# A minibinder against 4-hydroxybenzoyl-CoA thioesterase

A helical tyrosine, with a proline beside it and a leucine one turn further on, marks this site on 4-hydroxybenzoyl-CoA thioesterase from Pseudomonadota. All structures and outcomes here are computed, and none has been measured.

Target: MSSNPAACWEFSPAFHDCDPMNVVWHGNYFRYLENARCHLLRQHDYDYPQMLEGGHLWPVVDARIKYIRPLRYGQSLQVDAEVVEWENRLKINYRISDRDSGELLTRAHTIQVAVDVASGEMLYVCPSILWQRLGVQRQ

Starting binder, 90 residues: SSEEDDDASDERIQEAVRFAVRMLRKLEESGGGGEIDEDDLAEFRAKFRALSPEQVRRFIRRIIRVIREDSSLSYAALVTILAKILERRQ

A model of the two together, with the target as the first chain:
């Protein structure tokens, strides 16, 4: 559907992610988003080693999660991650859905900015290596 | 050398690398679940801030080689440490 860089990451909640009601604790959602993001970026050869080799860190500076329905132990889930902004910041949209029913359970986004390790400076324009690795044109 | 004595510059870089590797090993020995020792973080931040931007680039290249040669060390842990020392808040 979309031509933007995207990937699907499948998982099931671990027992220790959940409270006594078998509901995933809201803080553990960030781990699922991070795993999905890493899965996407690895497909483009732009994981931590490549970011560091280019002299950059990519701190998350904003995140939002909408908890539509709870995630539960025993569910077969997937995260669909899509890069939607790459000019001045790296914005990724996420959807968590039940793989059996197709039901949408969570919507989220993260926003990262590039920081030059040597200077400590935040870059207002993302480094072109990001665009090269994602296979996208400058927006 | 033009900026600082080349021997002194190399030693500062190597000290920073050795210290960072020690921190990485401590994190891996704790199973990756431990928090970074705040005294270690403060000491590393001081060593890192003593490096010029050029020396930081040399530091990065050298520590990447160390991690590549030692599969027990983690790029993610290094990223976490660098992110913490570059933050001004907290």
């Amino acid at each position: 559907m979309s031509s933007n860089p995207a990937a699907c990451w499948e998982f099931s909640p671990a027992f220790h992610d959940c409270d006594p009601m078998n509901v995933v604790w809201h803080g553990n959602y960030f781990r699922y988003l991070e795993n999905a993001r890493c899965h996407l970026l690895r497909q483009h050869d732009y994981d931590y080693p490549q970011m560091l080799e280019g002299g950059h860190l990519w701190p998350v500076v904003d995140a939002r999660i909408k908890y539509i329905r709870p995630l539960r132990y025993g569910q077969s889930l997937q995260v669909d991650a899509e890069v939607v902004e790459w000019e001045n910041r790296l914005k990724i949209n996420y959807r968590i859905s039940d793989r059996d029913s197709g039901e949408l359970l969570t919507r989220a986004h993260t926003i990262q900015v590039a920081v030059d390790v040597a200077s400590g400076e935040m870059l207002y324009v993302c480094p072109s290596i990001l665009w090269q690795r994602l296979g996208v044109q400058r927006q | 050398s033009s900026e600082e004595d080349d021997d002194a510059s190399d030693e500062r870089i190597q000290e920073a690398v050795r210290f960072a590797v020690r921190m990485l090993r401590k994190l891996e020995e704790s199973g990756g679940g431990g928090e970074i020792d705040e005294d270690d973080l403060a000491e590393f931040r001081a060593k890192f801030r003593a490096l010029s931007p050029e020396q930081v680039r040399r530091f990065i290249r050298r520590i990447i080689r160390v991690i590549r040669e030692d599969s027990s060390l983690s790029y993610a842990a290094l990223v976490t440490i660098l992110a913490k020392i570059l933050e001004r808040r907290q």

The binder's fourth helix meets that tyrosine, target Tyr48, along with target Pro49, Leu52 and Leu57. Its third helix runs from target Val117 and Ala118, in a loop, to target Leu52 and Glu53. Mutations always refer to the binder, and each variant is built on and compared with the reference, the best design so far.

## F48M, V56I, Y75H, L78Q

Following F48M, V56I, Y75H and L78Q, the complex shows severely impaired predicted binding. In the reference, binder Phe48 and Val56 lie by target Val117, binder Tyr75 covers target Pro49, and binder Leu78 grazes target Leu52. The variant cannot be placed reliably. Added polarity beside a nonpolar patch may contribute, but there are no new contacts to judge by.

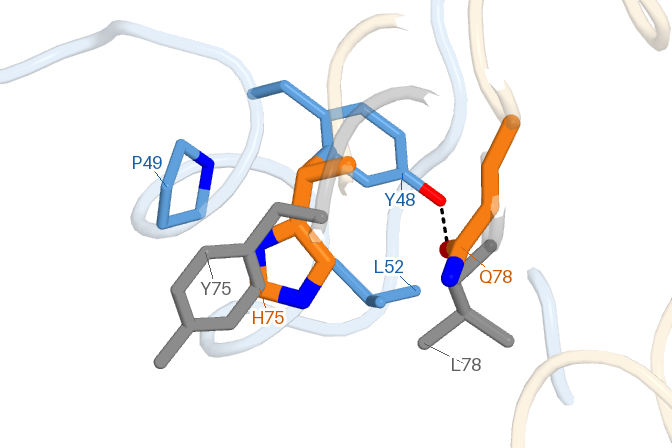
Y75H and L78Q near target Tyr48, Pro49 and Leu52, with old side chains in gray, new ones in orange and target residues in blue. In every panel, a dashed line is a polar contact in that particular model; the text goes by what most predictions agree on, which may be fewer bonds.

## P53M, A76E, L82E, A83L

Together, P53M, A76E, L82E and A83L are likely detrimental to binding. Binder Met53 extends to target Ser119, and binder Leu83 settles against target Leu57 and Pro59. However, binder Glu76 brings a like charge close to target Glu34, and binder Glu82 replaces a leucine against target Leu57. These poorly matched carboxylates plausibly outweigh the added packing.

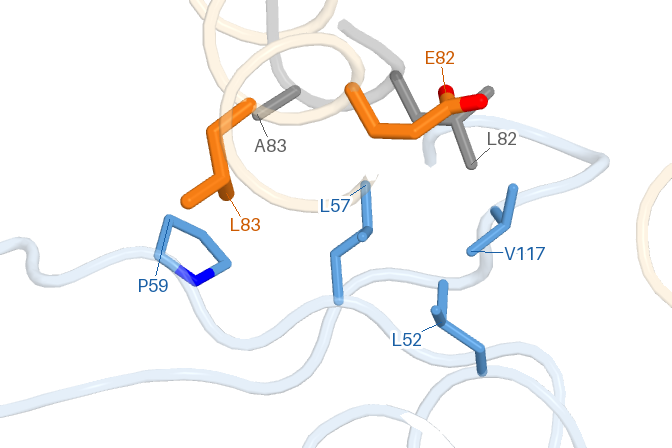
L82E and A83L with target Leu52, Leu57, Pro59 and Val117.

## I60A, I64L, A83F, I85V

The prediction for I60A, I64L, A83F and I85V is that binding is sharply down. Binder residue 60 trades target Val117 for Leu52, and binder residue 64 trades target Glu53 for Pro49. Binder Phe83 reaches target Leu57 and Pro59, while binder Val85 stays off the interface. Binder Ala76 also loses target Tyr48, suggesting that the changes in bulk unsettle both helices.

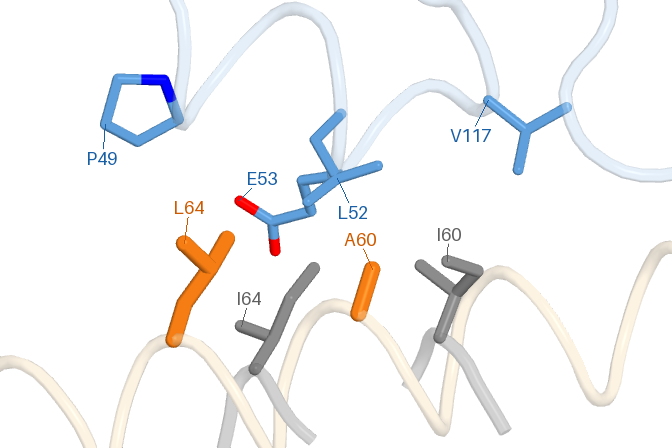
I64L and I60A with target Pro49, Leu52, Glu53 and Val117.

## A76K, V79A

Once A76K and V79A are made, the modelled interaction is strengthened, and this variant becomes the reference. Binder Lys76 keeps the alanine's contact with target Tyr48 and adds a salt bridge to target Glu34. Binder Ala79 still touches Tyr48 but gives up target Leu52, which binder Tyr75 now reaches. Complementary charge and a closer fit are both plausible causes, and this pair does not separate them.

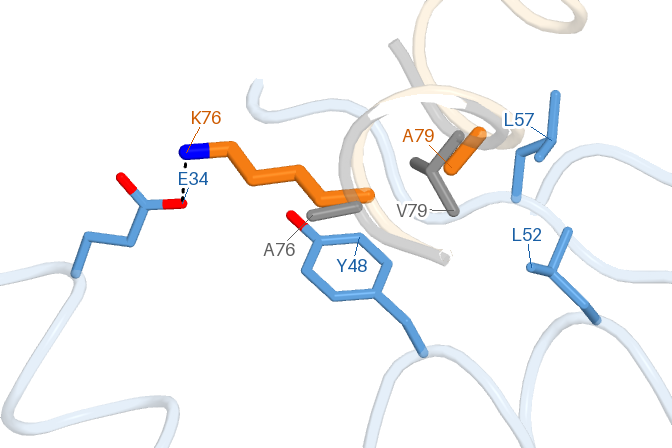
V79A and A76K with target Glu34, Tyr48, Leu52 and Leu57.

## L78I, A79I

The L78I, A79I variant is predicted to bind less strongly than the reference. Binder residue 78 still only brushes target Leu52, while binder Ile79 adds target Leu57 to its Tyr48 contact. Meanwhile, binder Tyr75 loses Leu52 and binder Lys76 loses Tyr48. The branched side chain at 79 may hold its neighbours away from the surface.

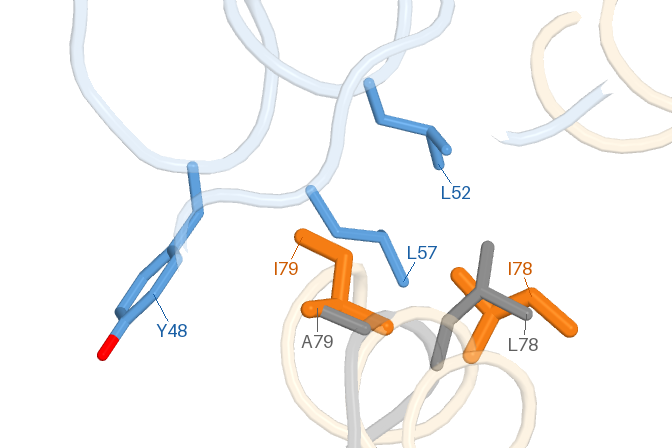
A79I and L78I with target Tyr48, Leu52 and Leu57.

## I60V, I64L, Y75R, A79L

Following I60V, I64L, Y75R and A79L, computed binding is greatly impaired. Binder Arg75 forms a salt bridge with target Asp47, but it approaches the like charge of target Arg42 and abandons target Pro49 and Leu52. Binder Val60 leaves target Val117 for Leu52, and binder Leu64 and Leu79 widen their contacts. The salt bridge from binder Arg68 to target Glu53 disappears. The new ion pair seems a poor exchange for the aromatic ring and the other losses.

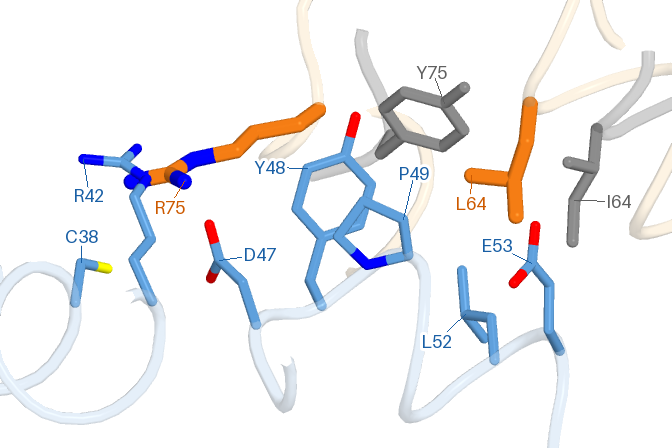
I64L and Y75R with target Arg42, Asp47, Tyr48, Pro49, Leu52 and Glu53.

## A79Y, L82V

Relative to the reference, A79Y with L82V is likely to weaken binding. Binder Tyr79 spreads from target Tyr48 to Leu52 and Leu57 and hydrogen-bonds to the backbone of target Trp58. Binder Val82 keeps Leu57 and adds target Val117. Yet binder Ile60, Tyr75 and Leu86 lose target Val117, Leu52 and Gly120, respectively, so local gains appear to cost the wider fit.

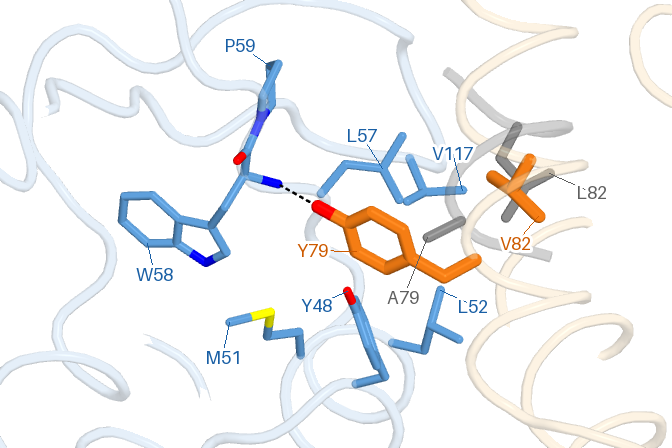
A79Y and L82V with target Tyr48, Leu52, Leu57, Trp58 and Val117.

## F48W, L78E, L82H, A83G

For F48W, L78E, L82H and A83G, predicted binding is far down. No dependable binding mode emerges. The leucines at binder 78 and 82, formerly by target Leu52 and Leu57, become polar, and the ring near target Val117 grows. Glycine at binder 83 could also loosen the helix, so several causes are possible.

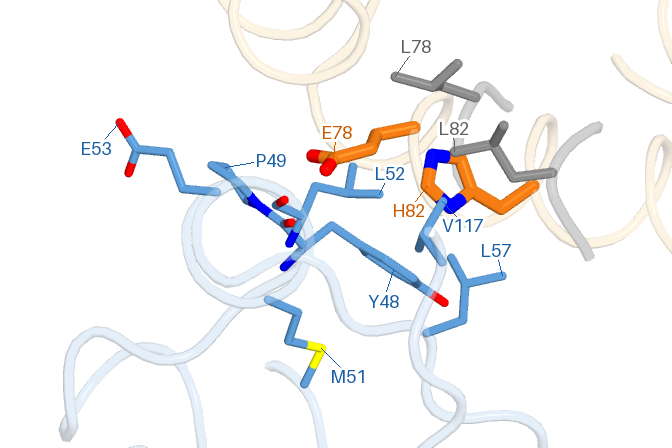
L78E and L82H, with the variant laid onto the reference pose, near target Tyr48, Leu52, Leu57 and Val117.

## E4V, Q55M, R61K, I64L

With E4V, Q55M, R61K and I64L in place, the interaction is predicted to strengthen, making this the new reference. Binder residues 4, 55 and 61 have no lasting target contact before or after. Binder Leu64 meets target Leu52 and Glu53, as the isoleucine did. The contacts do not explain the gain, and I64L cannot take sole credit, particularly as it also appears in two much poorer variants.

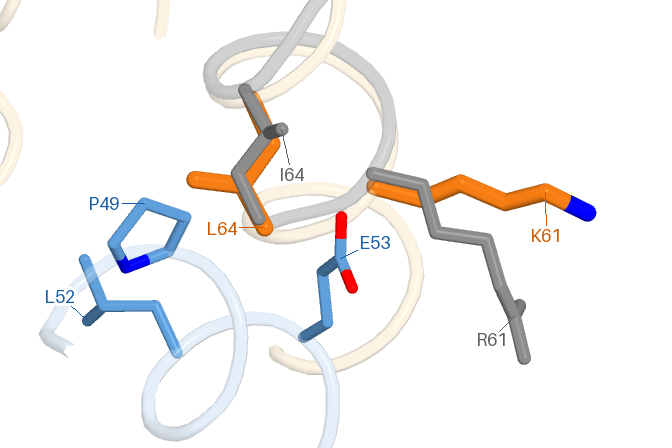
I64L and R61K with target Pro49, Leu52 and Glu53.

## L64F, L82D

The L64F, L82D variant is expected to bind far less strongly than the reference. Its position on the target is unresolved. A rigid ring replaces the leucine against target Leu52 and Glu53, and a short carboxylate replaces the one against target Leu57. Burying aspartate there would probably be costly, though either mutation could be responsible.

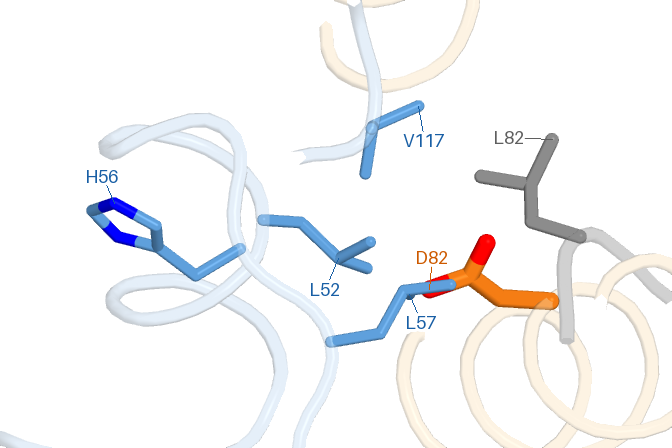
L82D, with the variant laid onto the reference pose, near target Leu52, His56, Leu57 and Val117.

## P53K, R57W, L64F, L86I

Following P53K, R57W, L64F and L86I, the complex shows much weaker predicted binding. The binder shifts, and its residue 57 moves from target Ala118 to Gly54. Binder Lys53 retains Ala118, binder Phe64 adds target Pro49, and binder Ile86 adds target Val117. However, binder Val56 and Ile60 both lose Val117, and binder Tyr75 loses target Tyr48. The larger rings may lever the third helix out of place.

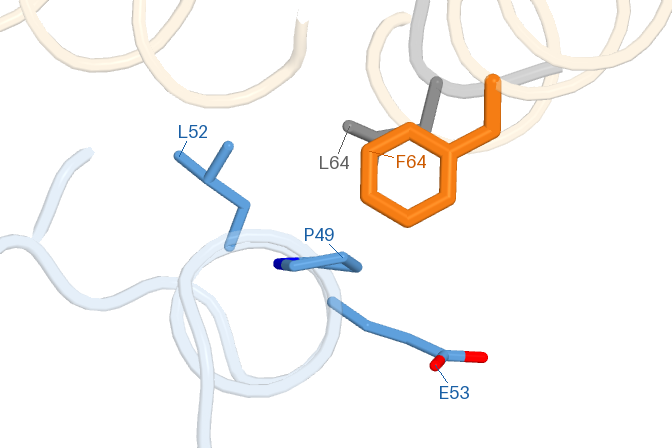
L64F with target Pro49, Leu52 and Glu53.

## L64M, R68Y, Y75F, L86Q

The combination of L64M, R68Y, Y75F and L86Q is likely very harmful to binding. The binder adopts a different pose, with its residues 64 and 75 leaving the target's Leu52 region for Pro59. Binder residue 68, by now only marginally touching target Glu53, hydrogen-bonds as tyrosine to the backbone of target Val60. Binder Gln86 loses target Gly120. With so much rearranged, the contacts cannot identify a cause.

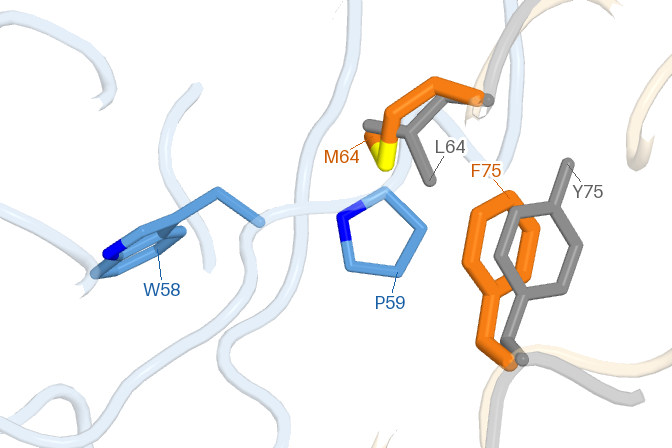
Y75F and L64M, with the old binder laid onto the new pose, near target Trp58 and Pro59.

## L64F, A79V

The call for L64F and A79V is a steep drop in predicted binding. Binder Phe64 exchanges target Leu52 for Pro49. Binder Ala79 touches both target Tyr48 and Leu52 in the current reference, whereas valine meets target Leu57 instead. Binder Tyr75 also loses Leu52, and binder Pro53 and Arg57 release target Ala118. Extra bulk on both helices probably disturbs their shared seat around Leu52.

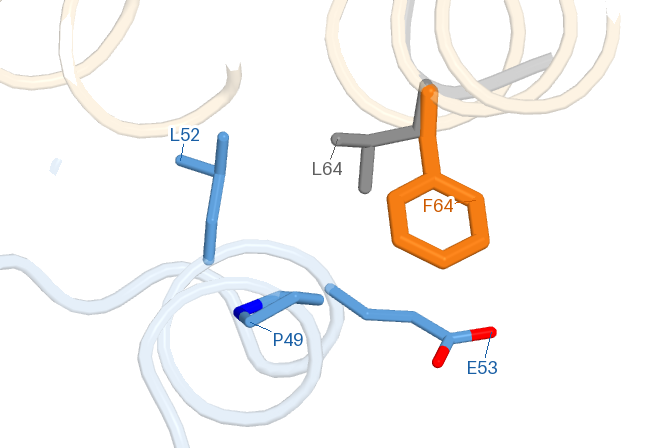
L64F with target Pro49, Leu52 and Glu53.

## S9A, P53E

Once S9A and P53E are made, the modelled interaction is essentially preserved, and the reference stays. Binder residue 9 is outside the interface. Binder Glu53 keeps the proline's contact with target Ala118 and adds Ser119. This peripheral position seems to tolerate a charge, perhaps because it remains exposed to water.

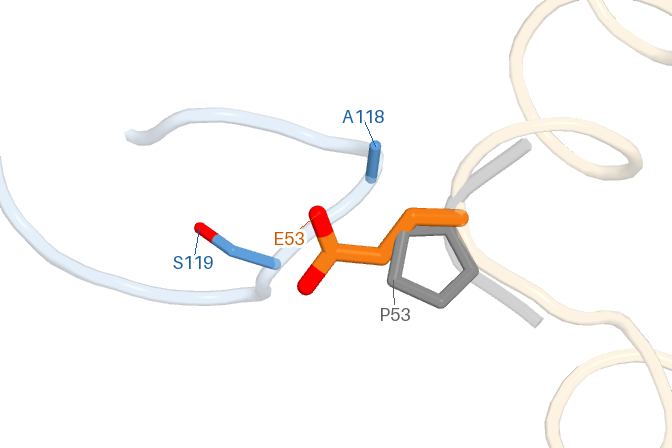
P53E with target Ala118 and Ser119.

## F48H, A79M

The F48H, A79M variant binds far less strongly in the prediction. Binder His48 skims target Val117 much as phenylalanine did. Binder Met79 adds target Met51 and Leu57, but binder Tyr75 loses target Tyr48. Crowding at 79 may again displace a neighbour, and histidine might support the binder's own fold less well.

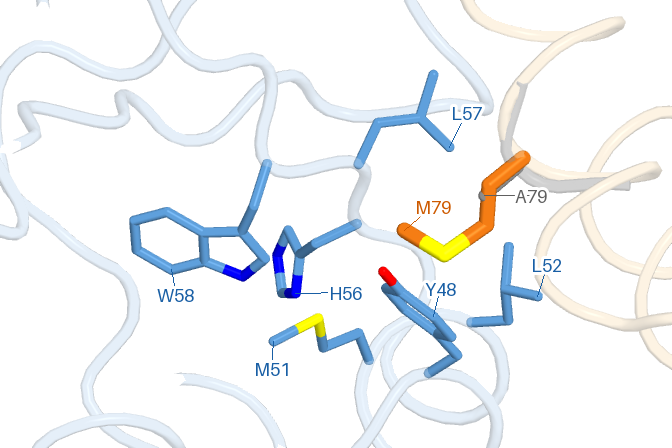
A79M with target Tyr48, Met51, Leu52 and Leu57.

## F48T, A79I

Following F48T and A79I, computed binding is markedly impaired. Binder Thr48 loses the faint contact with target Val117. Binder Ile79 meets the same target residues as alanine, Tyr48 and Leu52, while binder Tyr75 loses both. The drop is larger than for the earlier A79I variant, hinting that binder Phe48 matters too, although the backgrounds differ.

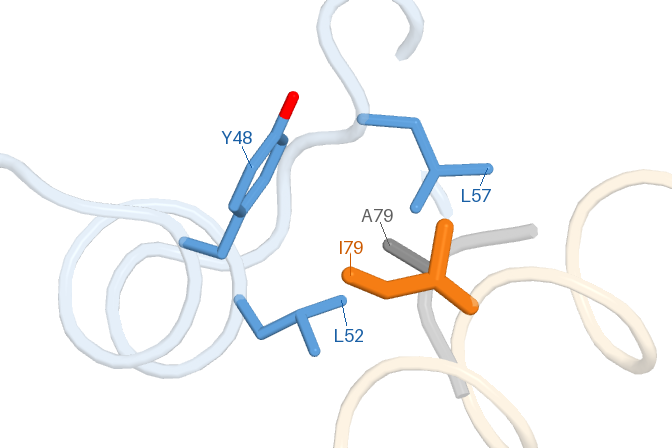
A79I with target Tyr48, Leu52 and Leu57.

## V56L, R57Q

V56L with R57Q is likely unfavorable for binding. Binder Leu56 retains target Val117 and Ala118, but binder Gln57 lacks the arginine's contact with Ala118. Binder Pro53 and Ile60 also let go of this loop. A longer side chain at 56 may push it away, or glutamine may cover it less well.

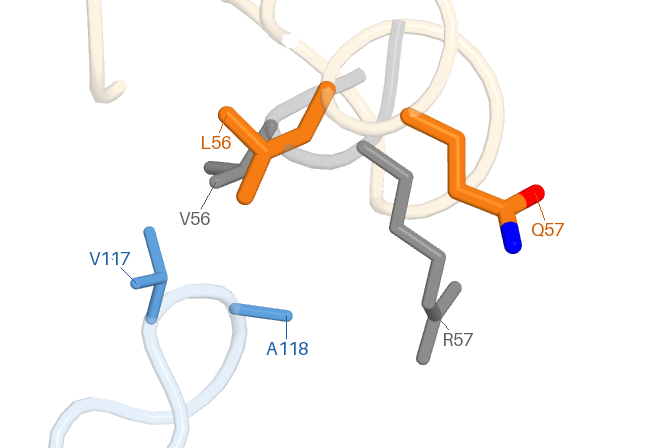
V56L and R57Q with target Val117 and Ala118.

## D6S, R18D

For D6S and R18D, predicted binding is roughly flat, and neither is kept. Both lie on the binder's first helix and make no sustained target contact in either form. Charge changes here appear to matter little.

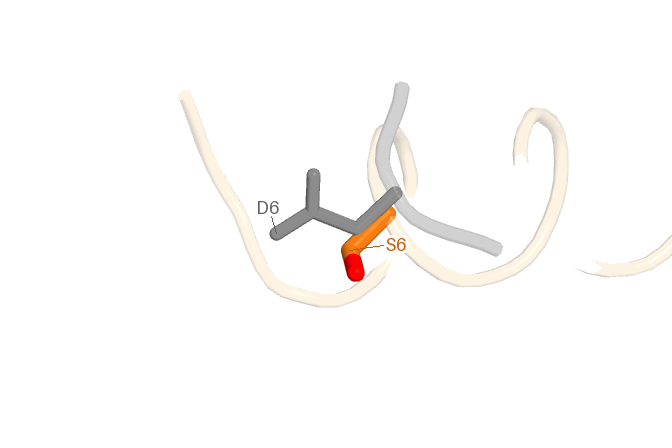
D6S, with no target residue close enough to be drawn.

## Y75F, R88E

With Y75F and R88E, the interaction is predicted to hold at about the reference level, and the reference is retained. Binder Phe75 covers target Tyr48, Pro49 and Leu52 just as tyrosine does, while binder residue 88 remains clear of the target. The hydroxyl at 75 therefore looks dispensable, and Y75F alone is unlikely to explain the earlier change of pose.

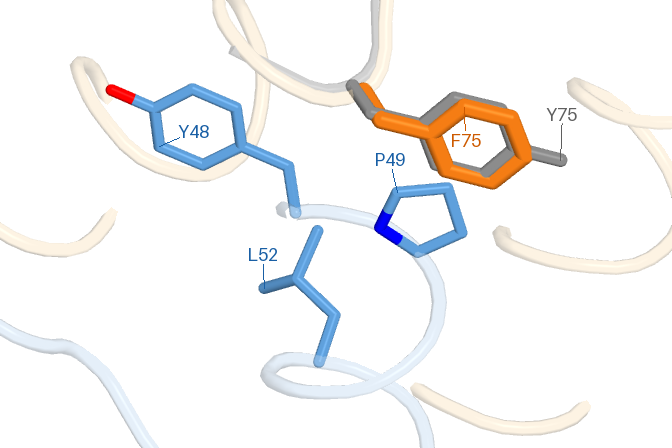
Y75F with target Tyr48, Pro49 and Leu52.

## The resulting design

The best design overall carries A76K and V79A together with E4V, Q55M, R61K and I64L. Its interface is modelled with confidence, and it is predicted to bind far better than the starting binder.

Final binder: SSEVDDDASDERIQEAVRFAVRMLRKLEESGGGGEIDEDDLAEFRAKFRALSPEMVRRFIKRILRVIREDSSLSYKALATILAKILERRQ

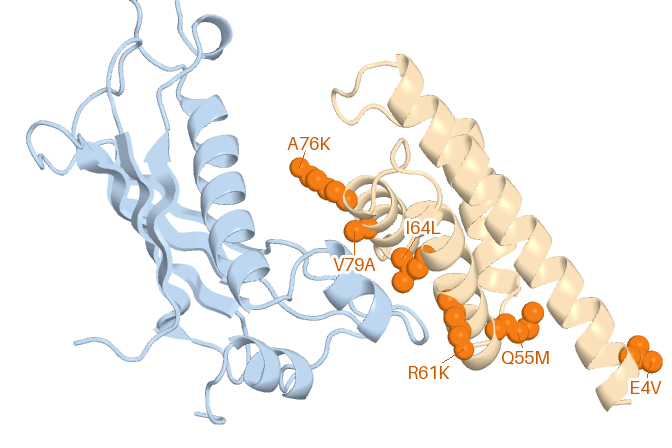
The whole final complex, with the target in pale blue, the binder in pale orange and side chains that differ from the start as orange spheres.

## What this target wants

The predictions favor a close, mostly nonpolar fit around target Tyr48, Pro49 and Leu52, with a complementary charge at its edge. That means tyrosine or phenylalanine at binder 75, a small alanine at 79, and lysine at 76 to pair with target Glu34. They also favor leucine at binder 64 against target Leu52 and Glu53, and at binder 82 against target Leu57.

At the target's loop, the preferred set is binder Val56 and Ile60 on Val117, binder Arg57 on Ala118, and binder Leu86 on Gly120. Binder Phe48 is worth retaining despite its light contact, since every variant that replaces it fares much worse. Binder 53 and the tested positions on the first helix look more permissive.

The predictions argue against enlarging binder 79, placing phenylalanine at 64, shrinking 60, putting an acid at 76, or making 78 or 82 polar. Because mutations come in groups, these preferences are inferred from recurring patterns. The most consistent is that a larger side chain at 79 often gains contacts while its neighbours lose theirs, so the predictions favor keeping both helices seated over extending any one residue's reach.